Student: The target is the mosquito protein AAEL009557-PA: MMNSIFIYTLLITPVFAVHNVVQVRPCSGNRPFPREVRVDDCSTMPCKLSRGRDASAEVDFIAPYDTANLRAVVVPIALGVELPFVLPPEYAKACNWLINSGCPISAGDAVTYNLKMPVQKAYPRIRLAIETSLIDEQQRTHACFELDIGVV

The starting binder is a nanobody, numbered sequentially along its chain: QVQLVESGGGLVQPGGSLRLSCAASGFTIDDYIVAWFRQAPGKEREGVSWLFGEDGYTTYVDSVKDRFTISRHNANNTVYLQMNMLKPEDTAIYYCAAQDPEATGRYIDDIAYWGQGTQVTVSS

Where does it sit?

Tutor: All structures and outcomes here are computed, not measured. The site combines a greasy target stretch, Ile77 to Pro84, with Pro124 to Ala129 and the acidic Glu146 and Asp148. The binder's CDR1 reaches target Leu79 and Ile126, CDR2 lies against Val81, Leu83 and Pro124, and CDR3 meets Leu79, Arg127 and Glu146. Each mutant is compared with the incumbent, the best design so far.

Student: Do the binder replacements Phe52→Ile, Asp55→Glu and Gly105→Met tend to improve or spoil binding?

Tutor: Neither, by prediction, so the incumbent stays. In CDR2, Ile52 covers target Leu83, Pro124 and Ile126 as Phe did. Glu55 trades a backbone hydrogen bond with target Arg125 for a salt bridge. In CDR3, Met105 adds a backbone hydrogen bond to target Leu79.

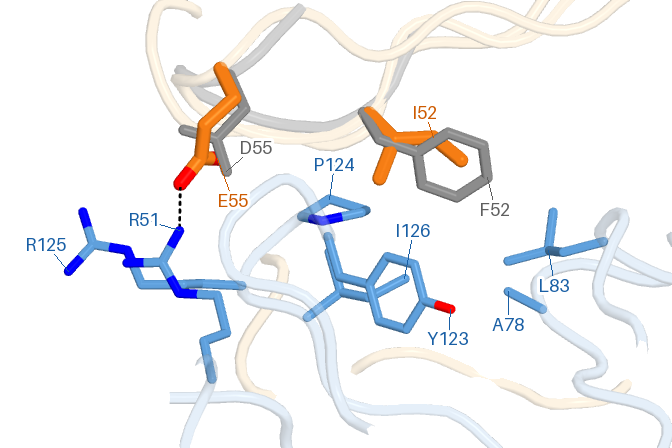
Asp55→Glu and Phe52→Ile near target Arg51, Leu83, Pro124 and Arg125, with old side chains gray, new ones orange and target residues blue. These views use one predicted model apiece and draw its polar contacts as dashes; the discussion ignores those that don't recur across predictions.

Student: Is Ile108→Lys harmful or helpful to the complex?

Tutor: Roughly neutral in the model, and not kept. Either side chain at this CDR3 position only grazes target Leu79 and Gly80, so there is probably little to gain or lose.

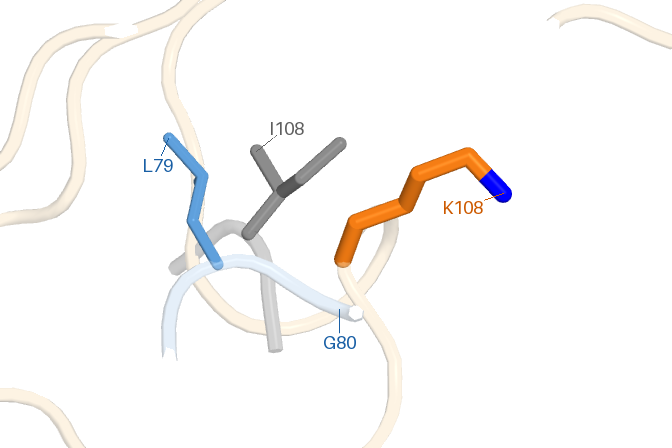
Ile108→Lys beside target Leu79 and Gly80.

Student: What would you expect Phe52→Ile with Ile108→Glu to do to binding strength?

Tutor: Probably nothing, so the incumbent stands. Ile52 holds target Pro124 and Ile126 but lets go of Leu83, and binder Thr104 leaves target Arg127. Glu108 remains peripheral, suggesting that position tolerates either charge.

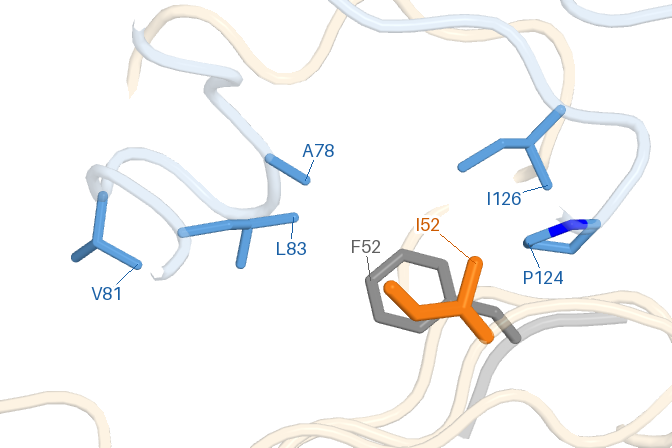
Phe52→Ile near target Leu83, Pro124 and Ile126.

Student: Relative to the incumbent, is the Glu54→Trp, Arg106→Met mutant tighter or looser?

Tutor: Predicted to be far looser, and discarded. Binder Glu54 pairs with target Arg125, while binder Arg106 lies against Ile77 and pairs with Glu146. Neutral replacements cannot make those salt bridges, and the mutant finds no reliable placement. Either loss could be responsible.

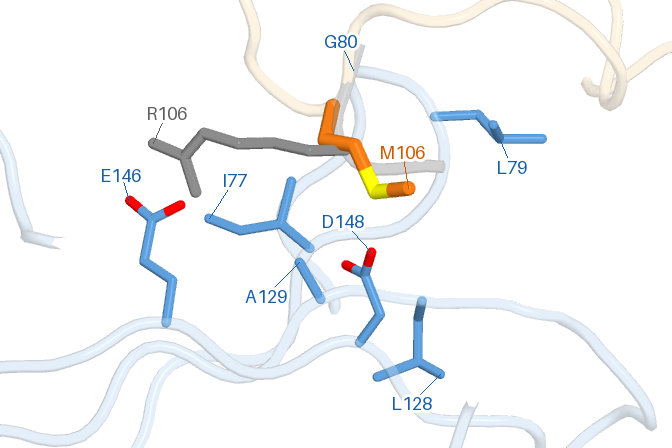
Arg106→Met near target Ile77, Glu146 and Asp148.

Student: Does Tyr107→Lys tend to improve binding or spoil it?

Tutor: It improves predicted binding and becomes the incumbent. In CDR3, Tyr107 brushes target Gly80, and Lys107 brushes Leu79 as well. Such faint contacts don't explain the gain.

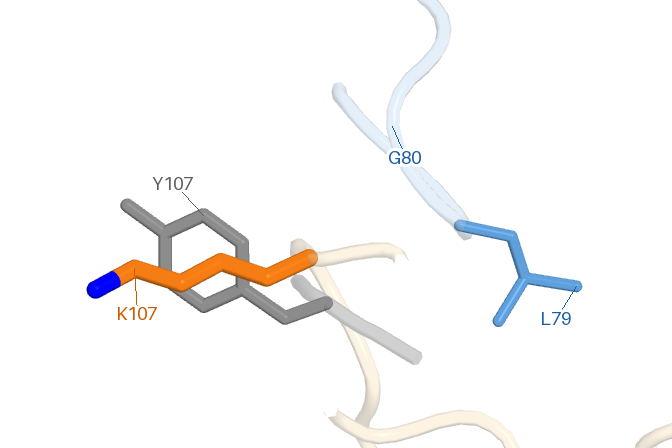
Tyr107→Lys beside target Leu79 and Gly80.

Student: Are Thr104→Ile, Ile108→Lys and Ile111→Val together harmful or helpful?

Tutor: Helpful in the model, and all carry forward. Thr104 rests on target Arg127 alone, whereas Ile104 extends across Leu128, Ala129 and Asp148 too. A larger hydrophobic side chain plausibly covers this strand surface better, though its effect isn't isolated. Lys108 and Val111 make no lasting contact. Binder Phe37 gains target Val81 and binder Trp50 gains Leu83 and Pro84, while some polar links go, including binder Asp55's salt bridge to target Arg51.

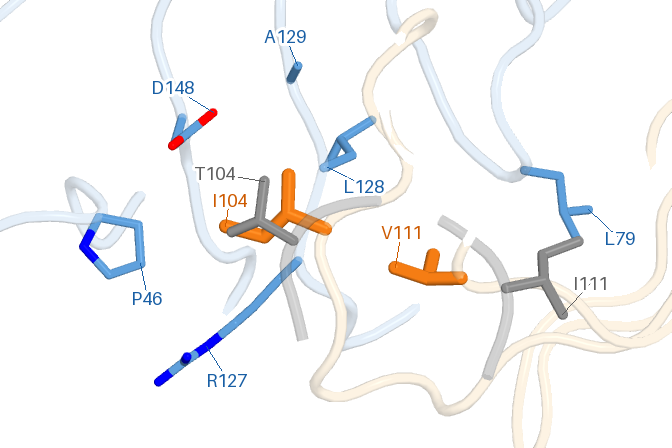
Thr104→Ile and Ile111→Val with target Leu79, Arg127, Leu128, Ala129 and Asp148.

Student: What should Phe52→Tyr, Thr59→Leu and Pro101→Met do to binding strength, if anything?

Tutor: Probably nothing, and none is kept. Tyr52 retains target Pro124 and Ile126 but loses Leu83. Leu59 only skims target Pro84, where Thr sat snugly. Met101 lacks Pro101's backbone hydrogen bond to target Arg127, and binder Asp55 loses its own to Arg125. The contacts don't show why these losses cost so little.

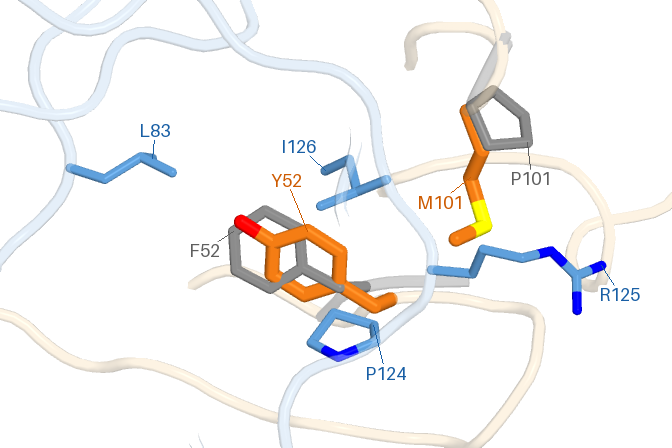
Phe52→Tyr and Pro101→Met near target Leu83, Pro124 and Ile126.

Student: Is the Ala35→Gly, Ala103→Lys mutant a tighter or a looser binder?

Tutor: Tighter, as computed, making it the new incumbent. Before and after, CDR1 position 35 hardly reaches target Leu79 and CDR3 position 103 hardly reaches Arg127. The contacts leave this improvement unexplained.

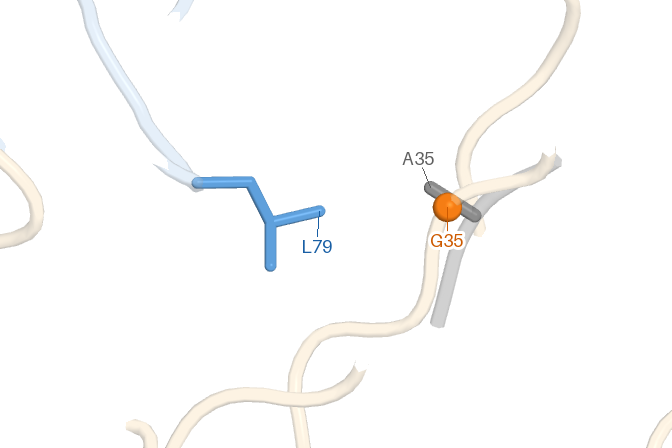
Ala35→Gly beside target Leu79.

Student: Do Asp55→Glu, Pro101→Thr and Ala112→Asp improve or spoil binding?

Tutor: They are predicted to improve it, and all are adopted. Glu55 keeps Asp's salt bridge and backbone hydrogen bond with target Arg125, and now also lies along that residue. Thr101 preserves the backbone bond to target Arg127 and adds packing on Ile126, while Asp112 has no persistent contact. Binder Arg106 switches from target Asp148 to Glu146, and binder Lys107 gives up a salt bridge it has in the incumbent, to target Glu82. Closer packing may explain the gain, but Glu55 also appears in an earlier neutral mutant, and no replacement can claim sole credit.

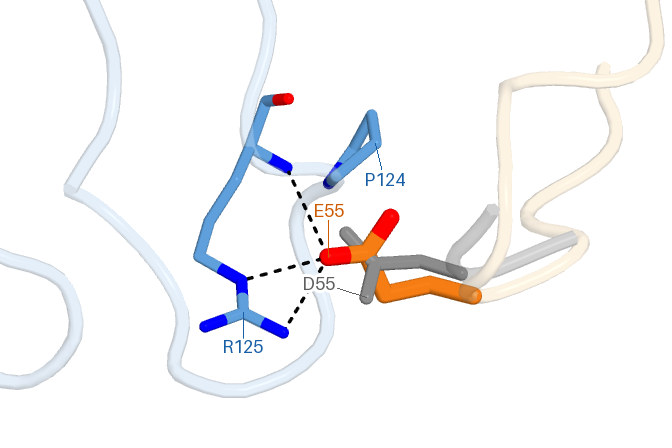
Asp55→Glu with target Pro124 and Arg125.

Student: Is Gln99→Arg harmful or helpful?

Tutor: Harmful, the model says, so Gln stays. This CDR3 glutamine both rests on target Leu79 and hydrogen-bonds to its backbone. Arg keeps the packing but bonds to Arg127's backbone instead. Despite new contacts from binder Glu54 and Asp110, binder Ile104 loses target Leu128 and Ala129, and binder Gly105 loses its backbone bond to Gly80. The longer side chain seems to unseat the loop.

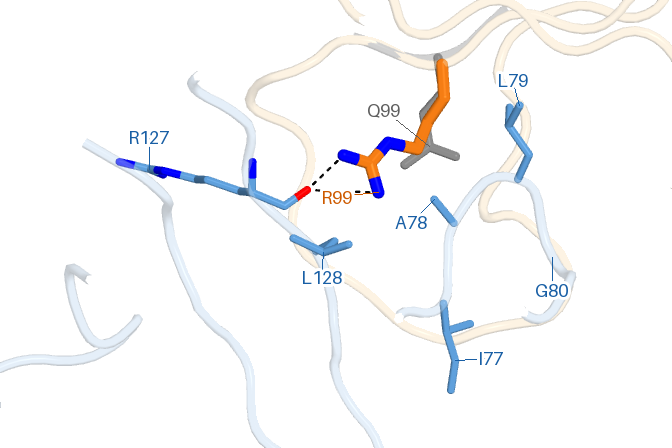
Gln99→Arg among target Leu79, Gly80, Arg127 and Leu128.

Student: What do you expect from Thr59→Tyr, Gly105→Tyr and Arg106→Gln?

Tutor: Probably much weaker binding, so the incumbent remains. Tyr59 gains packing on target Leu83 and Pro84, plus a hydrogen bond. But Tyr105 lacks glycine's backbone bond to target Gly80, and Gln106 loses Ala129 and the Glu146 salt bridge, although it avoids a like-charge encounter with Arg25. Both mutants lacking Arg106 fare badly, which suggests its charge matters, though neither changes it alone.

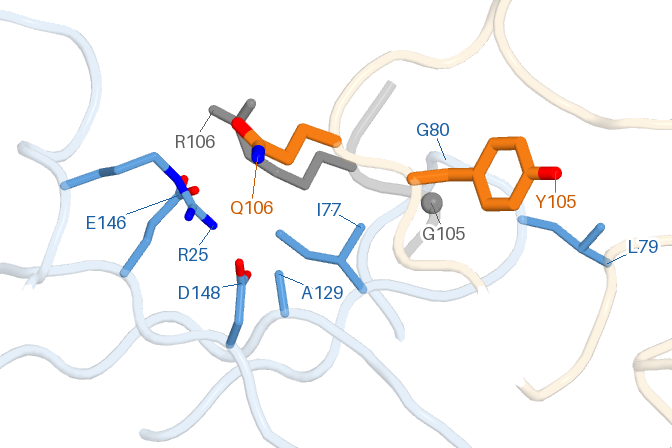
Arg106→Gln and Gly105→Tyr near target Arg25, Gly80, Ala129 and Glu146.

Student: Is the Glu55→Gln, Thr59→Lys, Thr101→Ser mutant tighter or looser than the incumbent?

Tutor: Looser by prediction, and set aside. Uncharged Gln55 loses Glu's hold on target Arg125. Ser101 keeps the backbone bond to target Arg127 but, lacking Thr's methyl, no longer packs against Ile126. Those losses apparently outweigh Lys59's new packing and hydrogen bond at target Pro84.

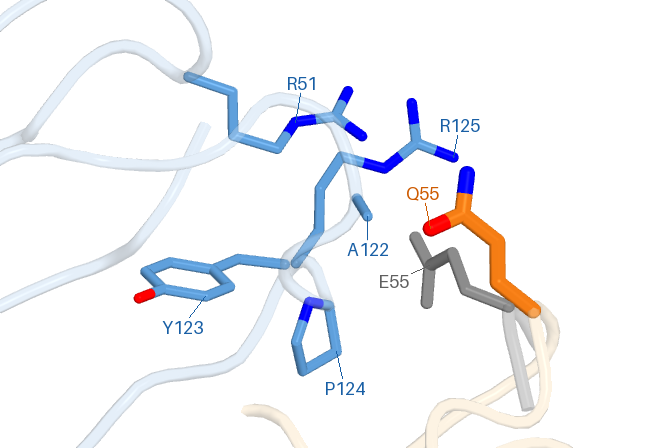
Glu55→Gln near target Arg51, Pro124 and Arg125.

Student: Does Lys108→Gln tend to improve or spoil binding?

Tutor: It seems to do neither in the model, so Lys stays. Gln108 settles closer to target Gly80, while binder Gln99 loses its hydrogen bond to Leu79. Again, position 108 looks permissive.

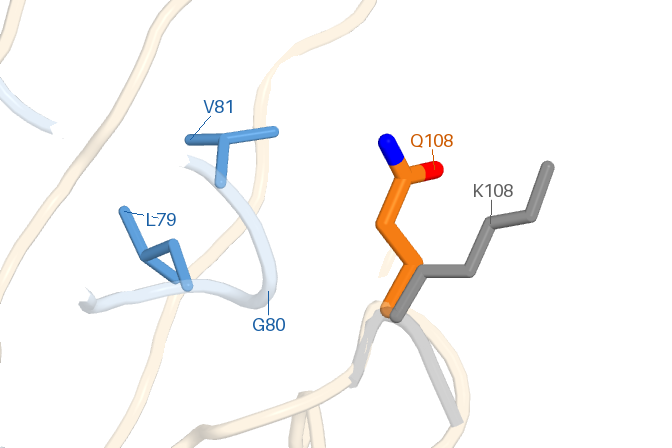
Lys108→Gln beside target Leu79, Gly80 and Val81.

Student: Are Ile33→Arg, Thr59→Ser and Glu102→Asp harmful or helpful?

Tutor: Predicted to be very harmful, and dropped. In CDR1, Ile33 spans target Leu79 and Ile126. Arg33 loses Ile126 and hydrogen-bonds to Arg127's backbone, placing a charge in a greasy spot. The shorter Asp102 swaps Glu's salt bridge with target Arg127 for a backbone hydrogen bond, and binder Thr101 loses both Ile126 and Arg127. Position 59 stays marginal, so the other replacements are likelier causes.

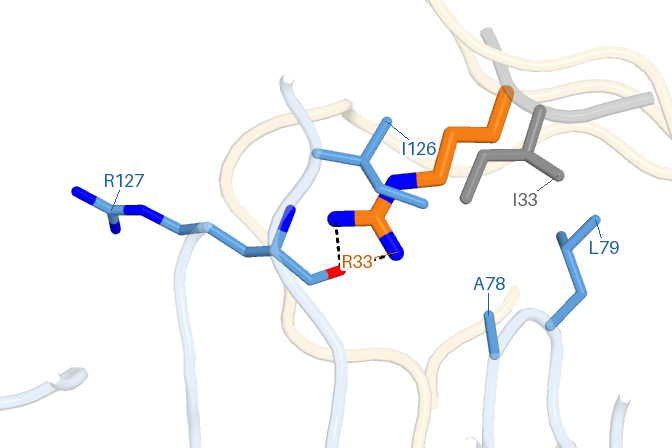
Ile33→Arg among target Leu79, Ile126 and Arg127.

Student: What would Phe52→Lys with Ile104→Tyr do to binding strength?

Tutor: Probably weaken it greatly, so the incumbent holds. No dependable arrangement emerges, leaving no new contacts to inspect. Lys may suit Phe52's nonpolar patch on target Leu83, Pro124 and Ile126 less well than Ile or Tyr does. Tyr may also be too bulky for Ile104's place against target Arg127 to Ala129. The effects can't be separated.

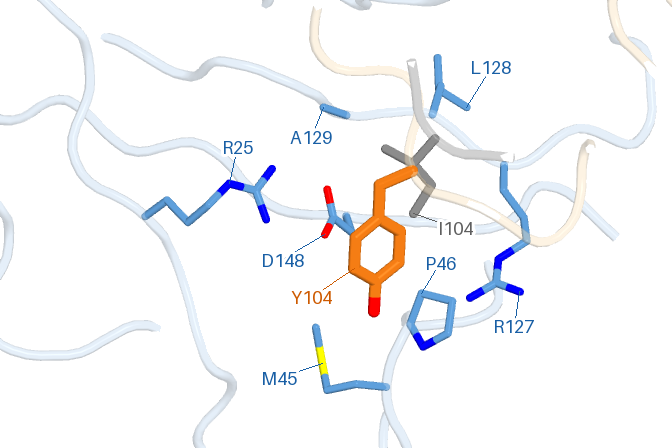
Ile104→Tyr near target Arg127, Leu128, Ala129 and Asp148.

Student: Which design comes out best overall?

Tutor: The one carrying Ala35→Gly, Asp55→Glu, Pro101→Thr, Ala103→Lys, Thr104→Ile, Tyr107→Lys, Ile108→Lys, Ile111→Val and Ala112→Asp. It is predicted to bind far better than the start, with a confidently modelled interface: QVQLVESGGGLVQPGGSLRLSCAASGFTIDDYIVGWFRQAPGKEREGVSWLFGEEGYTTYVDSVKDRFTISRHNANNTVYLQMNMLKPEDTAIYYCAAQDTEKIGRKKDDVDYWGQGTQVTVSS

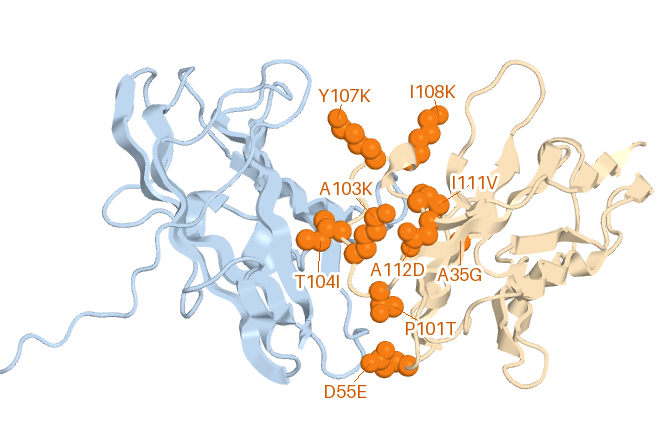
The final complex, with the target pale blue, the binder pale orange and side chains that differ from the start as orange spheres.

Student: So what does this target want from a binder?

Tutor: The predictions favor hydrophobic cover for target Leu79, Val81, Leu83, Pro124 and Ile126, supplied by binder Ile33, Phe37, Trp50, Phe52 and Tyr57, with Ile or Tyr tolerated at 52. Around that they favor complementary charges: binder Glu55 for target Arg125, Glu102 for Arg127, and Arg106 for Glu146.

In CDR3, they favor Gln99 against target Leu79, Thr101 against Ile126, and Ile104 across Arg127 to Ala129, with backbone bonds from binder Thr101 and Gly105. Position 108 is flexible in what it accepts, while the gains from Lys107 and from Gly35 with Lys103 lack a clear contact explanation.

They argue against Arg at 99 and, less certainly because those replacements come in groups, against positive charge at 33 or 52, Tyr at 104 or 105, and removing the charge at 55 or 106.